Client: This site mixes acidic side chains with exposed tyrosines and leucines, much of it on strands. How does a nanobody cover the greasy parts without leaving charged groups stripped of water and unpaired? The target is a bacterial DUF2283 domain-containing protein.

Target sequence: MSPRKQPIGFEISTSARDDGTIEAVYIYFAHKPVASTREIKGDALLADFDAQGNIIGFEILAPVKFSDILDLVEPPRRAPFEKFVRQAAPPSLVHA

Starting nanobody: QVQLQESGGGLVQAGGSLRLSCAASGSLDNIYRMGWYRQAPGKQRELVAAIYDSGFKRYANSVKGRFTISRDNAANTVYLQMNSLKPEDTAVYYCNVKLRRGWGPFYDYWGQGTQVTVSS

Backbone model:
């Protein structure tokens, strides 16, 4: 029987105002401390990196295209990532 | 639980300065970022400034060059120095702390808000 706490390949956290409007989304790739944060696309997209420069996750604060975030994902993970985002990410912040 | 204690708001003439403070206490494991949002009557709440655990700082375009965010890590306190204030800066300013418990989801905590009024 597989362990109950299998690692999750992607996680998503959504923040909303009290009227239900989505304010922010964080998509998480790894359980590691954040060493640096970088602006990827103006005020809309920030990326967090570990001490080795590997991506940990990113925060979406304004509408972006899916293509804007796909480039942050290593090529072997892109197809599973796209499948995840199409199912889980709010269209108001991540669109085709 | 998390408690946020805001201070420093008030009435000031255009061109003046104010300094907001927000002290966080309680269960503060893994603070991701601390910052300030504001809401004017009839408008949506908007981010003003944030400081991330990594040290990265972010500002709304409308306040860049006039506002400065800083943090005292030992006191878990975030400050907003607001210079060259304009009537358009009039709003209720809310302290926000976003934290993460273990490897779980992020949690947002909000202060009660402090009124900033800039008269022309």
């Amino acid at each position: 029987m597989s362990p109950r706490k299998q690692p999750i390949g992607f996680e998503i956290s959504t923040s909303a105002r009290d009227d239900g409007t989505i304010e922010a989304v964080y998509i998480y790739f790894a359980h590691k401390p954040v060493a640096s944060t970088r602006e990827i696309k103006g005020d809309a997209l920030l990326a967090d990196f570990d001490a080795q420069g590997n991506i940990i996750g990113f925060e979406i604060l304004a509408p972006v295209k899916f293509s804007d975030i796909l480039d942050l994902v290593e090529p072997p993970r892109r197809a599973p990532f796209e499948k995840f985002v199409r199912q889980a990410a709010p269209p108001s912040l991540v669109h085709a | 639980q998390v408690q946020l204690q805001e201070s420093g708001g008030g009435l000031v003439q255009a061109g003046g300065s104010l300094r907001l403070s927000c002290a966080a206490s309680g269960s503060l494991d893994n603070i991701y970022r601390m910052g300030w949002y504001r809401q004017a009557p009839g408008k949506q709440r908007e981010l003003v400034a944030a400081i991330y655990d990594s040290g990265f700082k972010r500002y709304a375009n409308s306040v860049k060059g006039r506002f400065t965010i800083s943090r005292d890590n030992a006191a878990n306190t975030v400050y907003l120095q607001m210079n060259s204030l304009k009537p358009e800066d009039t709003a209720v300013y809310y302290c926000n702390v976003k934290l993460r418990r273990g490897w779980g989801p992020f949690y947002d905590y909000w202060g009660q808000g402090t009124q900033v009024t800039v008269s022309s």

Consultant: It needs nonpolar contact with polar partners in the right places. Every structure and outcome here is a prediction, with no measured affinity behind it. Numbering runs sequentially along each chain, not by an antibody scheme.

Client: Round one makes the substitution R58Y in the binder's CDR2. What happens?

Consultant: Predicted binding is improved, and this becomes the incumbent. The arginine lies against target D43 and L61, hydrogen bonding to the D43 backbone. Tyrosine still bonds to D43 but rests on target E39 and L46, while binder N61 also reaches D43. A ring with a hydroxyl plausibly suits this partly greasy, partly polar patch.

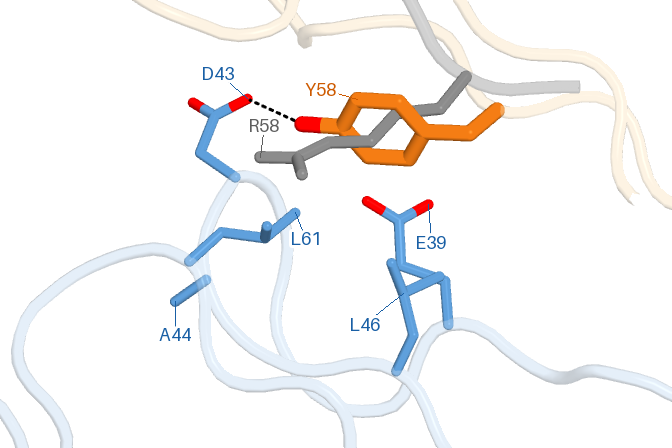
R58Y near target D43 and L46, with the old side chain gray, the new one orange and target residues blue. Here and below, any dashes link polar atoms that lie close in one sampled model; the discussion ignores those that don't recur across predictions.

Client: What about F56S, also in CDR2?

Consultant: It is predicted to be neutral, so the incumbent stays. Phenylalanine covers target T37 and L46. Serine gives up L46 but bonds to the T37 backbone, perhaps offsetting the bonds that binder S54 and Y52 lose.

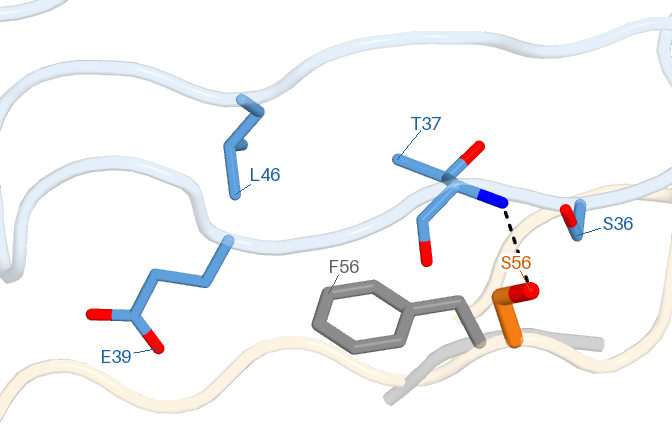
F56S beside target T37 and L46.

Client: And R100Q with G104A, in CDR3?

Consultant: Predicted affinity is far lower, with no reliable pose. In the incumbent, R100 grazes target Y28 and G104 makes a backbone hydrogen bond with it. This round cannot separate the two substitutions.

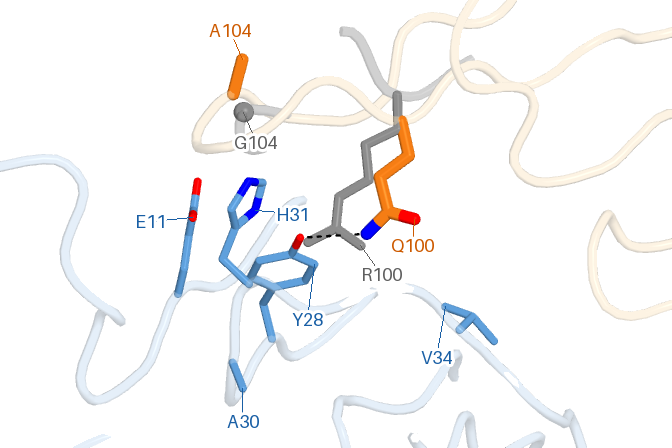
R100Q and G104A near target Y28 and H31.

Client: Next is Y32I in CDR1, together with R100V.

Consultant: That pair is predicted to bind much worse, and its placement is uncertain. Binder Y32 sits against target Y26 and D48 and hydrogen bonds to D48, which isoleucine's side chain cannot do. That may matter, but R100's light touch on target Y28 is also at stake.

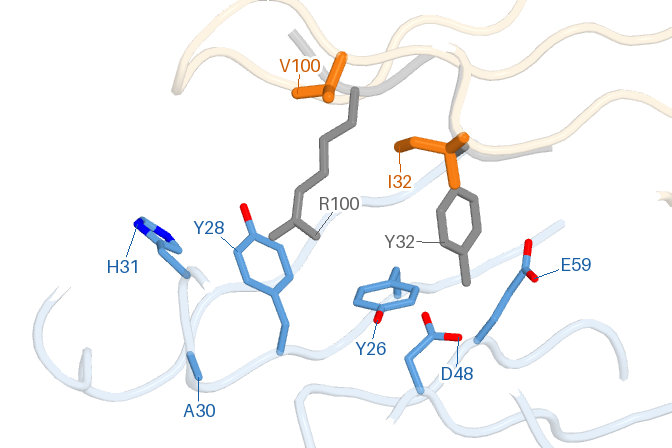
Y32I and R100V laid onto the incumbent's pose, near target Y26, Y28 and D48.

Client: How does S54G fare in CDR2?

Consultant: Predicted binding is reduced. Serine nestles against target S36 and bonds to T37, whereas glycine keeps no lasting contact. The small hydroxyl seems useful on this polar strand.

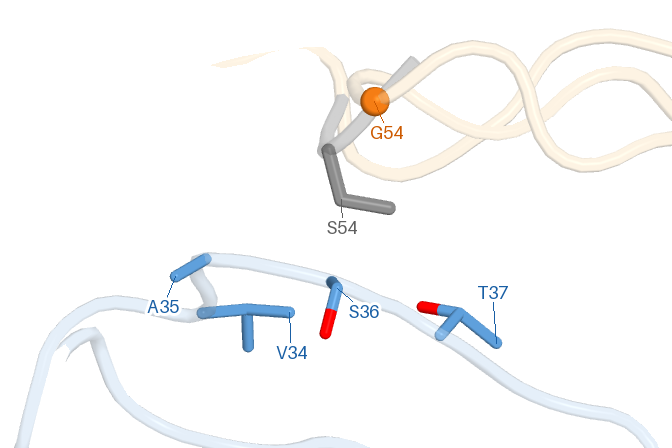
S54G beside target S36 and T37.

Client: What of R33L in CDR1 with Y52D in CDR2?

Consultant: The combination is predicted to be strongly deleterious, leaving no dependable pose. Binder R33 forms a salt bridge with target E59, and Y52 bonds to that same glutamate while covering target T37 and L46. Removing the positive charge and adding a negative one nearby probably makes E59 hard to accommodate.

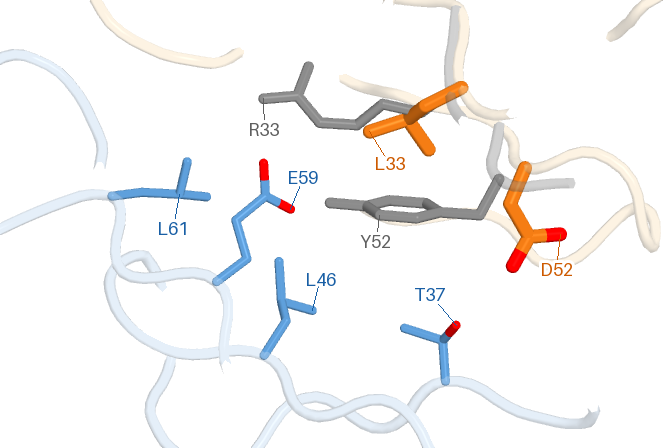
R33L and Y52D laid onto the incumbent's pose, near target L46 and E59.

Client: Back at binder position 54, what does S54P do?

Consultant: It is predicted to bind worse. Proline only brushes target A35 and S36 and cannot replace serine's bond to T37. As with glycine, the missing hydroxyl is a likely cause.

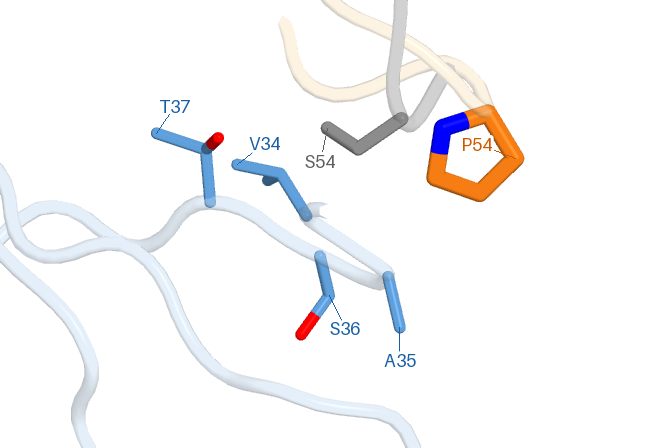
S54P near target A35, S36 and T37.

Client: Now R100L with G104W?

Consultant: Predicted binding is sharply reduced, and no trustworthy pose emerges. Both original residues meet target Y28, the glycine through its backbone. Tryptophan may crowd that spot, though losing the arginine could also be responsible.

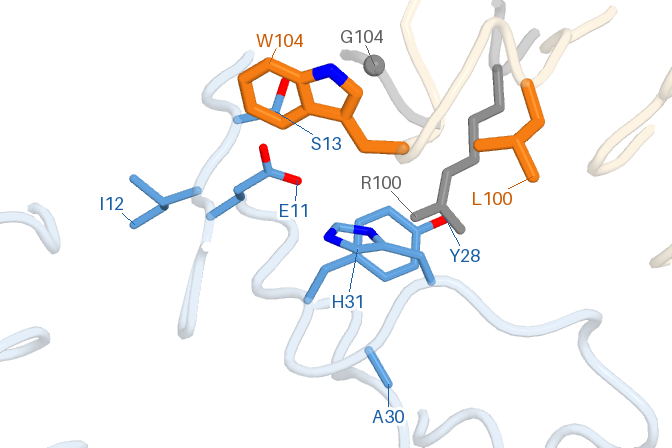
R100L and G104W near target E11, S13 and Y28.

Client: And Y32V paired with Y52R?

Consultant: Predicted affinity is lower. Valine loses the tyrosine's hold on target Y26 and D48. Arginine gives up the packing on target T37 and L46, but bonds to Y26 and forms salt bridges with D48 and E59. The new charge pairs apparently do not make up for two lost aromatic rings.

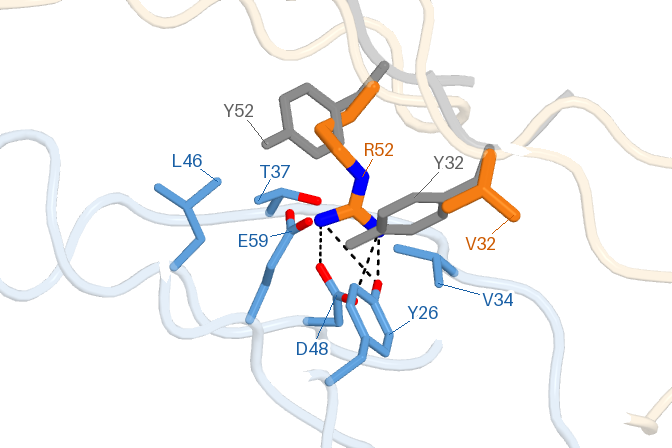
Y32V and Y52R among target Y26, L46, D48 and E59.

Client: What does W103D do in CDR3?

Consultant: It is predicted to be deleterious. Tryptophan spreads over target H31, K32 and P33 and makes a backbone bond with Y28. Aspartate contacts only H31, suggesting that this loop rewards a broad side chain.

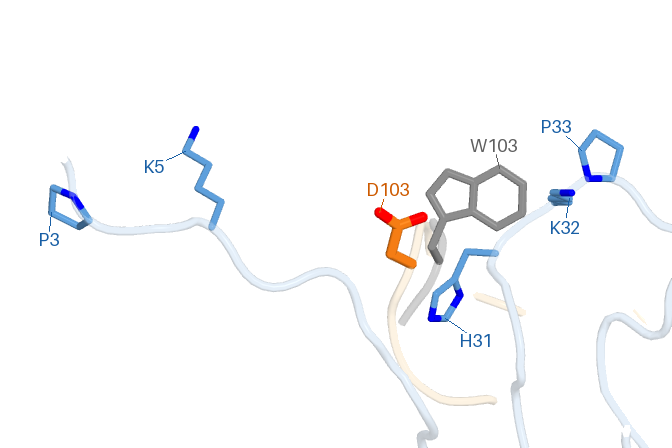
W103D by target H31, K32 and P33.

Client: And P105L, two residues along?

Consultant: Predicted binding is essentially unchanged, and the incumbent stands. Proline just skims target S13 and Y28, and leucine finds no consistent contact, so little seems to depend on this side chain.

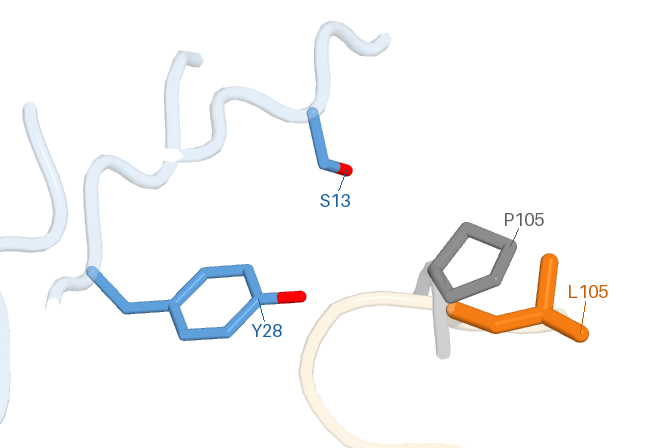
P105L near target S13 and Y28.

Client: Suppose S54P comes with F56Y.

Consultant: That design is predicted to bind far worse, with no convincing pose. Proline again removes the hydroxyl that bonds to target T37, and tyrosine adds one to the ring covering T37 and L46. The drop exceeds that of S54P alone, so F56Y appears to add harm in this pairing.

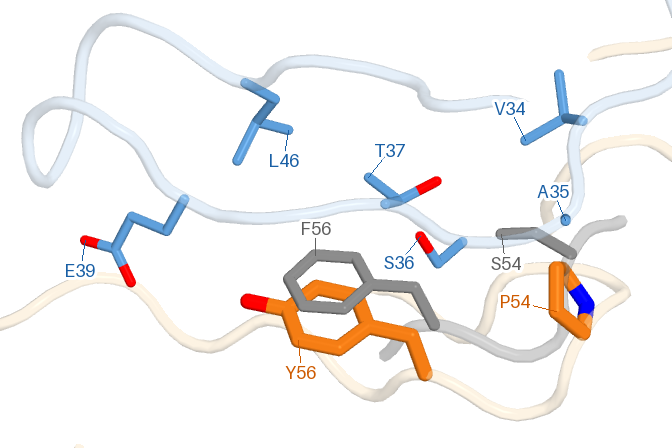
S54P and F56Y near target S36, T37 and L46.

Client: What about R100Q alone?

Consultant: Predicted affinity is lower, even though glutamine turns a faint contact with target Y28 into a hydrogen bond. The contacts do not explain this. Arginine's charge might help against an acidic target.

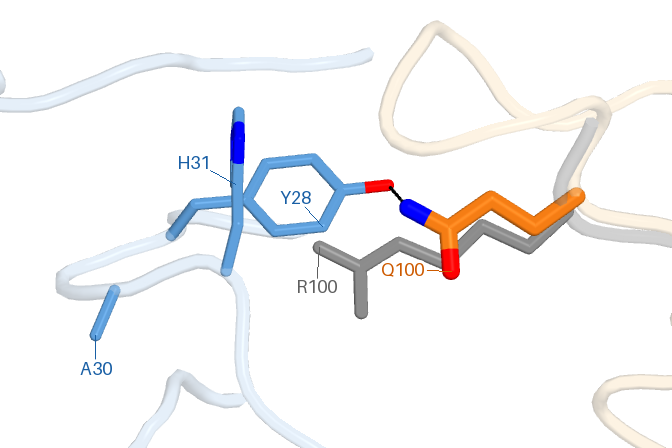
R100Q near target Y28, A30 and H31.

Client: And Y52N alone?

Consultant: It is predicted to be severely deleterious, and the pose becomes unreliable. Asparagine is probably too short to cover target T37 and L46 while bonding to E59, as tyrosine does.

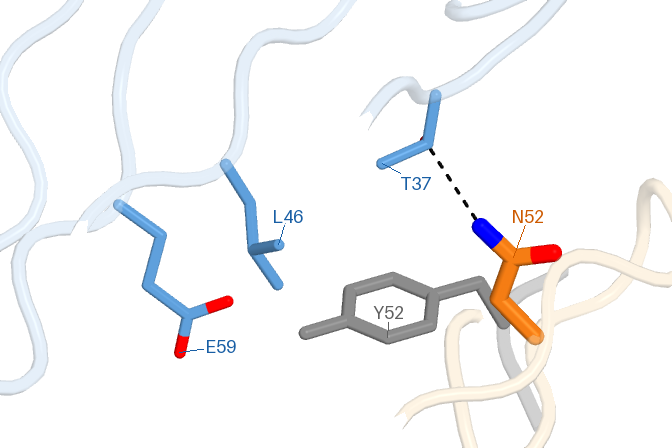
Y52N near target T37, L46 and E59.

Client: How about G104A with P105T?

Consultant: The pair is predicted to bind better and becomes the incumbent. Glycine's backbone bond with target Y28 gives way to alanine's backbone bonds with E11 and S13, plus packing against E11, I12, Y26 and Y28. Threonine only grazes target E11, having left the proline's light contacts with S13 and Y28. Binder Y32 and R33 also gain bonds to target Y28 and Y26, respectively.

The loop seems to reseat along the strand. Alanine makes the contacts, but removing proline may permit the move, so neither substitution earns sole credit.

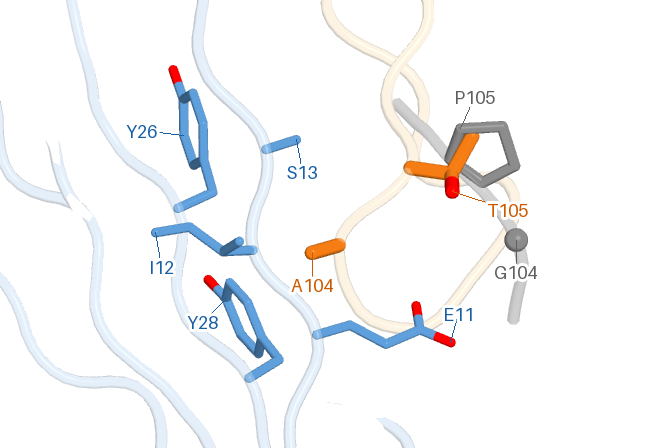
G104A and P105T near target E11, S13 and Y28, with the previous binder laid onto the new pose.

Client: On that incumbent, what does F106A do?

Consultant: Predicted binding is greatly reduced, with no credible pose. This CDR3 phenylalanine lies against target Y26 and Y28, and a methyl group presumably cannot replace that aromatic contact.

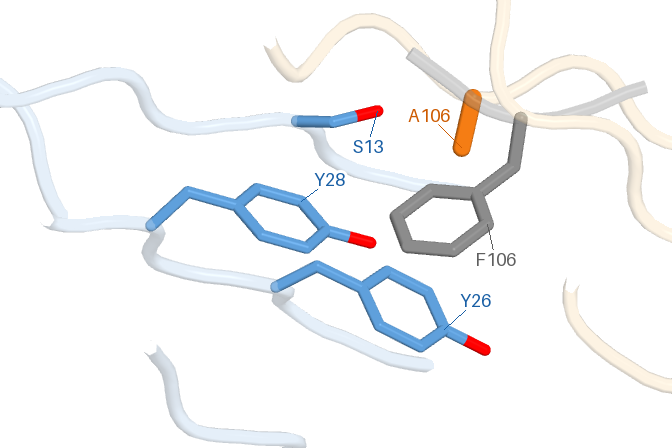
F106A near target Y26 and Y28.

Client: Which design comes out best overall?

Consultant: The one carrying R58Y, G104A and P105T. It is predicted to bind far better than the start, with a confidently modelled interface.

Final nanobody: QVQLQESGGGLVQAGGSLRLSCAASGSLDNIYRMGWYRQAPGKQRELVAAIYDSGFKYYANSVKGRFTISRDNAANTVYLQMNSLKPEDTAVYYCNVKLRRGWATFYDYWGQGTQVTVSS

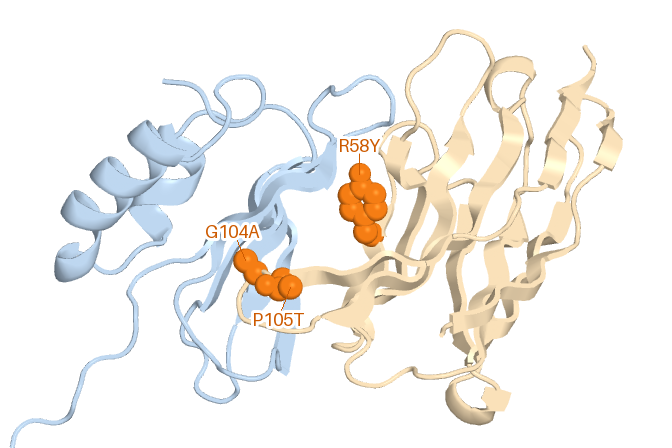
The whole final complex, with the target pale blue, the binder pale orange and side chains that differ from the start as orange spheres.

Client: So what does this target want from a binder?

Consultant: The predictions favor aromatic cover with polar anchors. On the binder, that means F106 against target Y26 and Y28, a broad W103 by the H31 loop, and tyrosines at 52 and 58 that cover L46 while bonding to E59 and D43. They also favor a hydroxyl at binder 54 for target T37, arginine at 100, and A104 with T105, where the loop backbone meets target E11 and S13.

Binder Y32 and R33 pair with target D48 and E59 and look worth keeping, though neither is changed alone. Positions 56 and 105 each tolerate a different side chain, serine and leucine respectively. The predictions argue against shrinking the rings at 52, 103 or 106, putting glycine or proline at 54, and assuming that an extra hydrogen bond or salt bridge will repay what a substitution removes.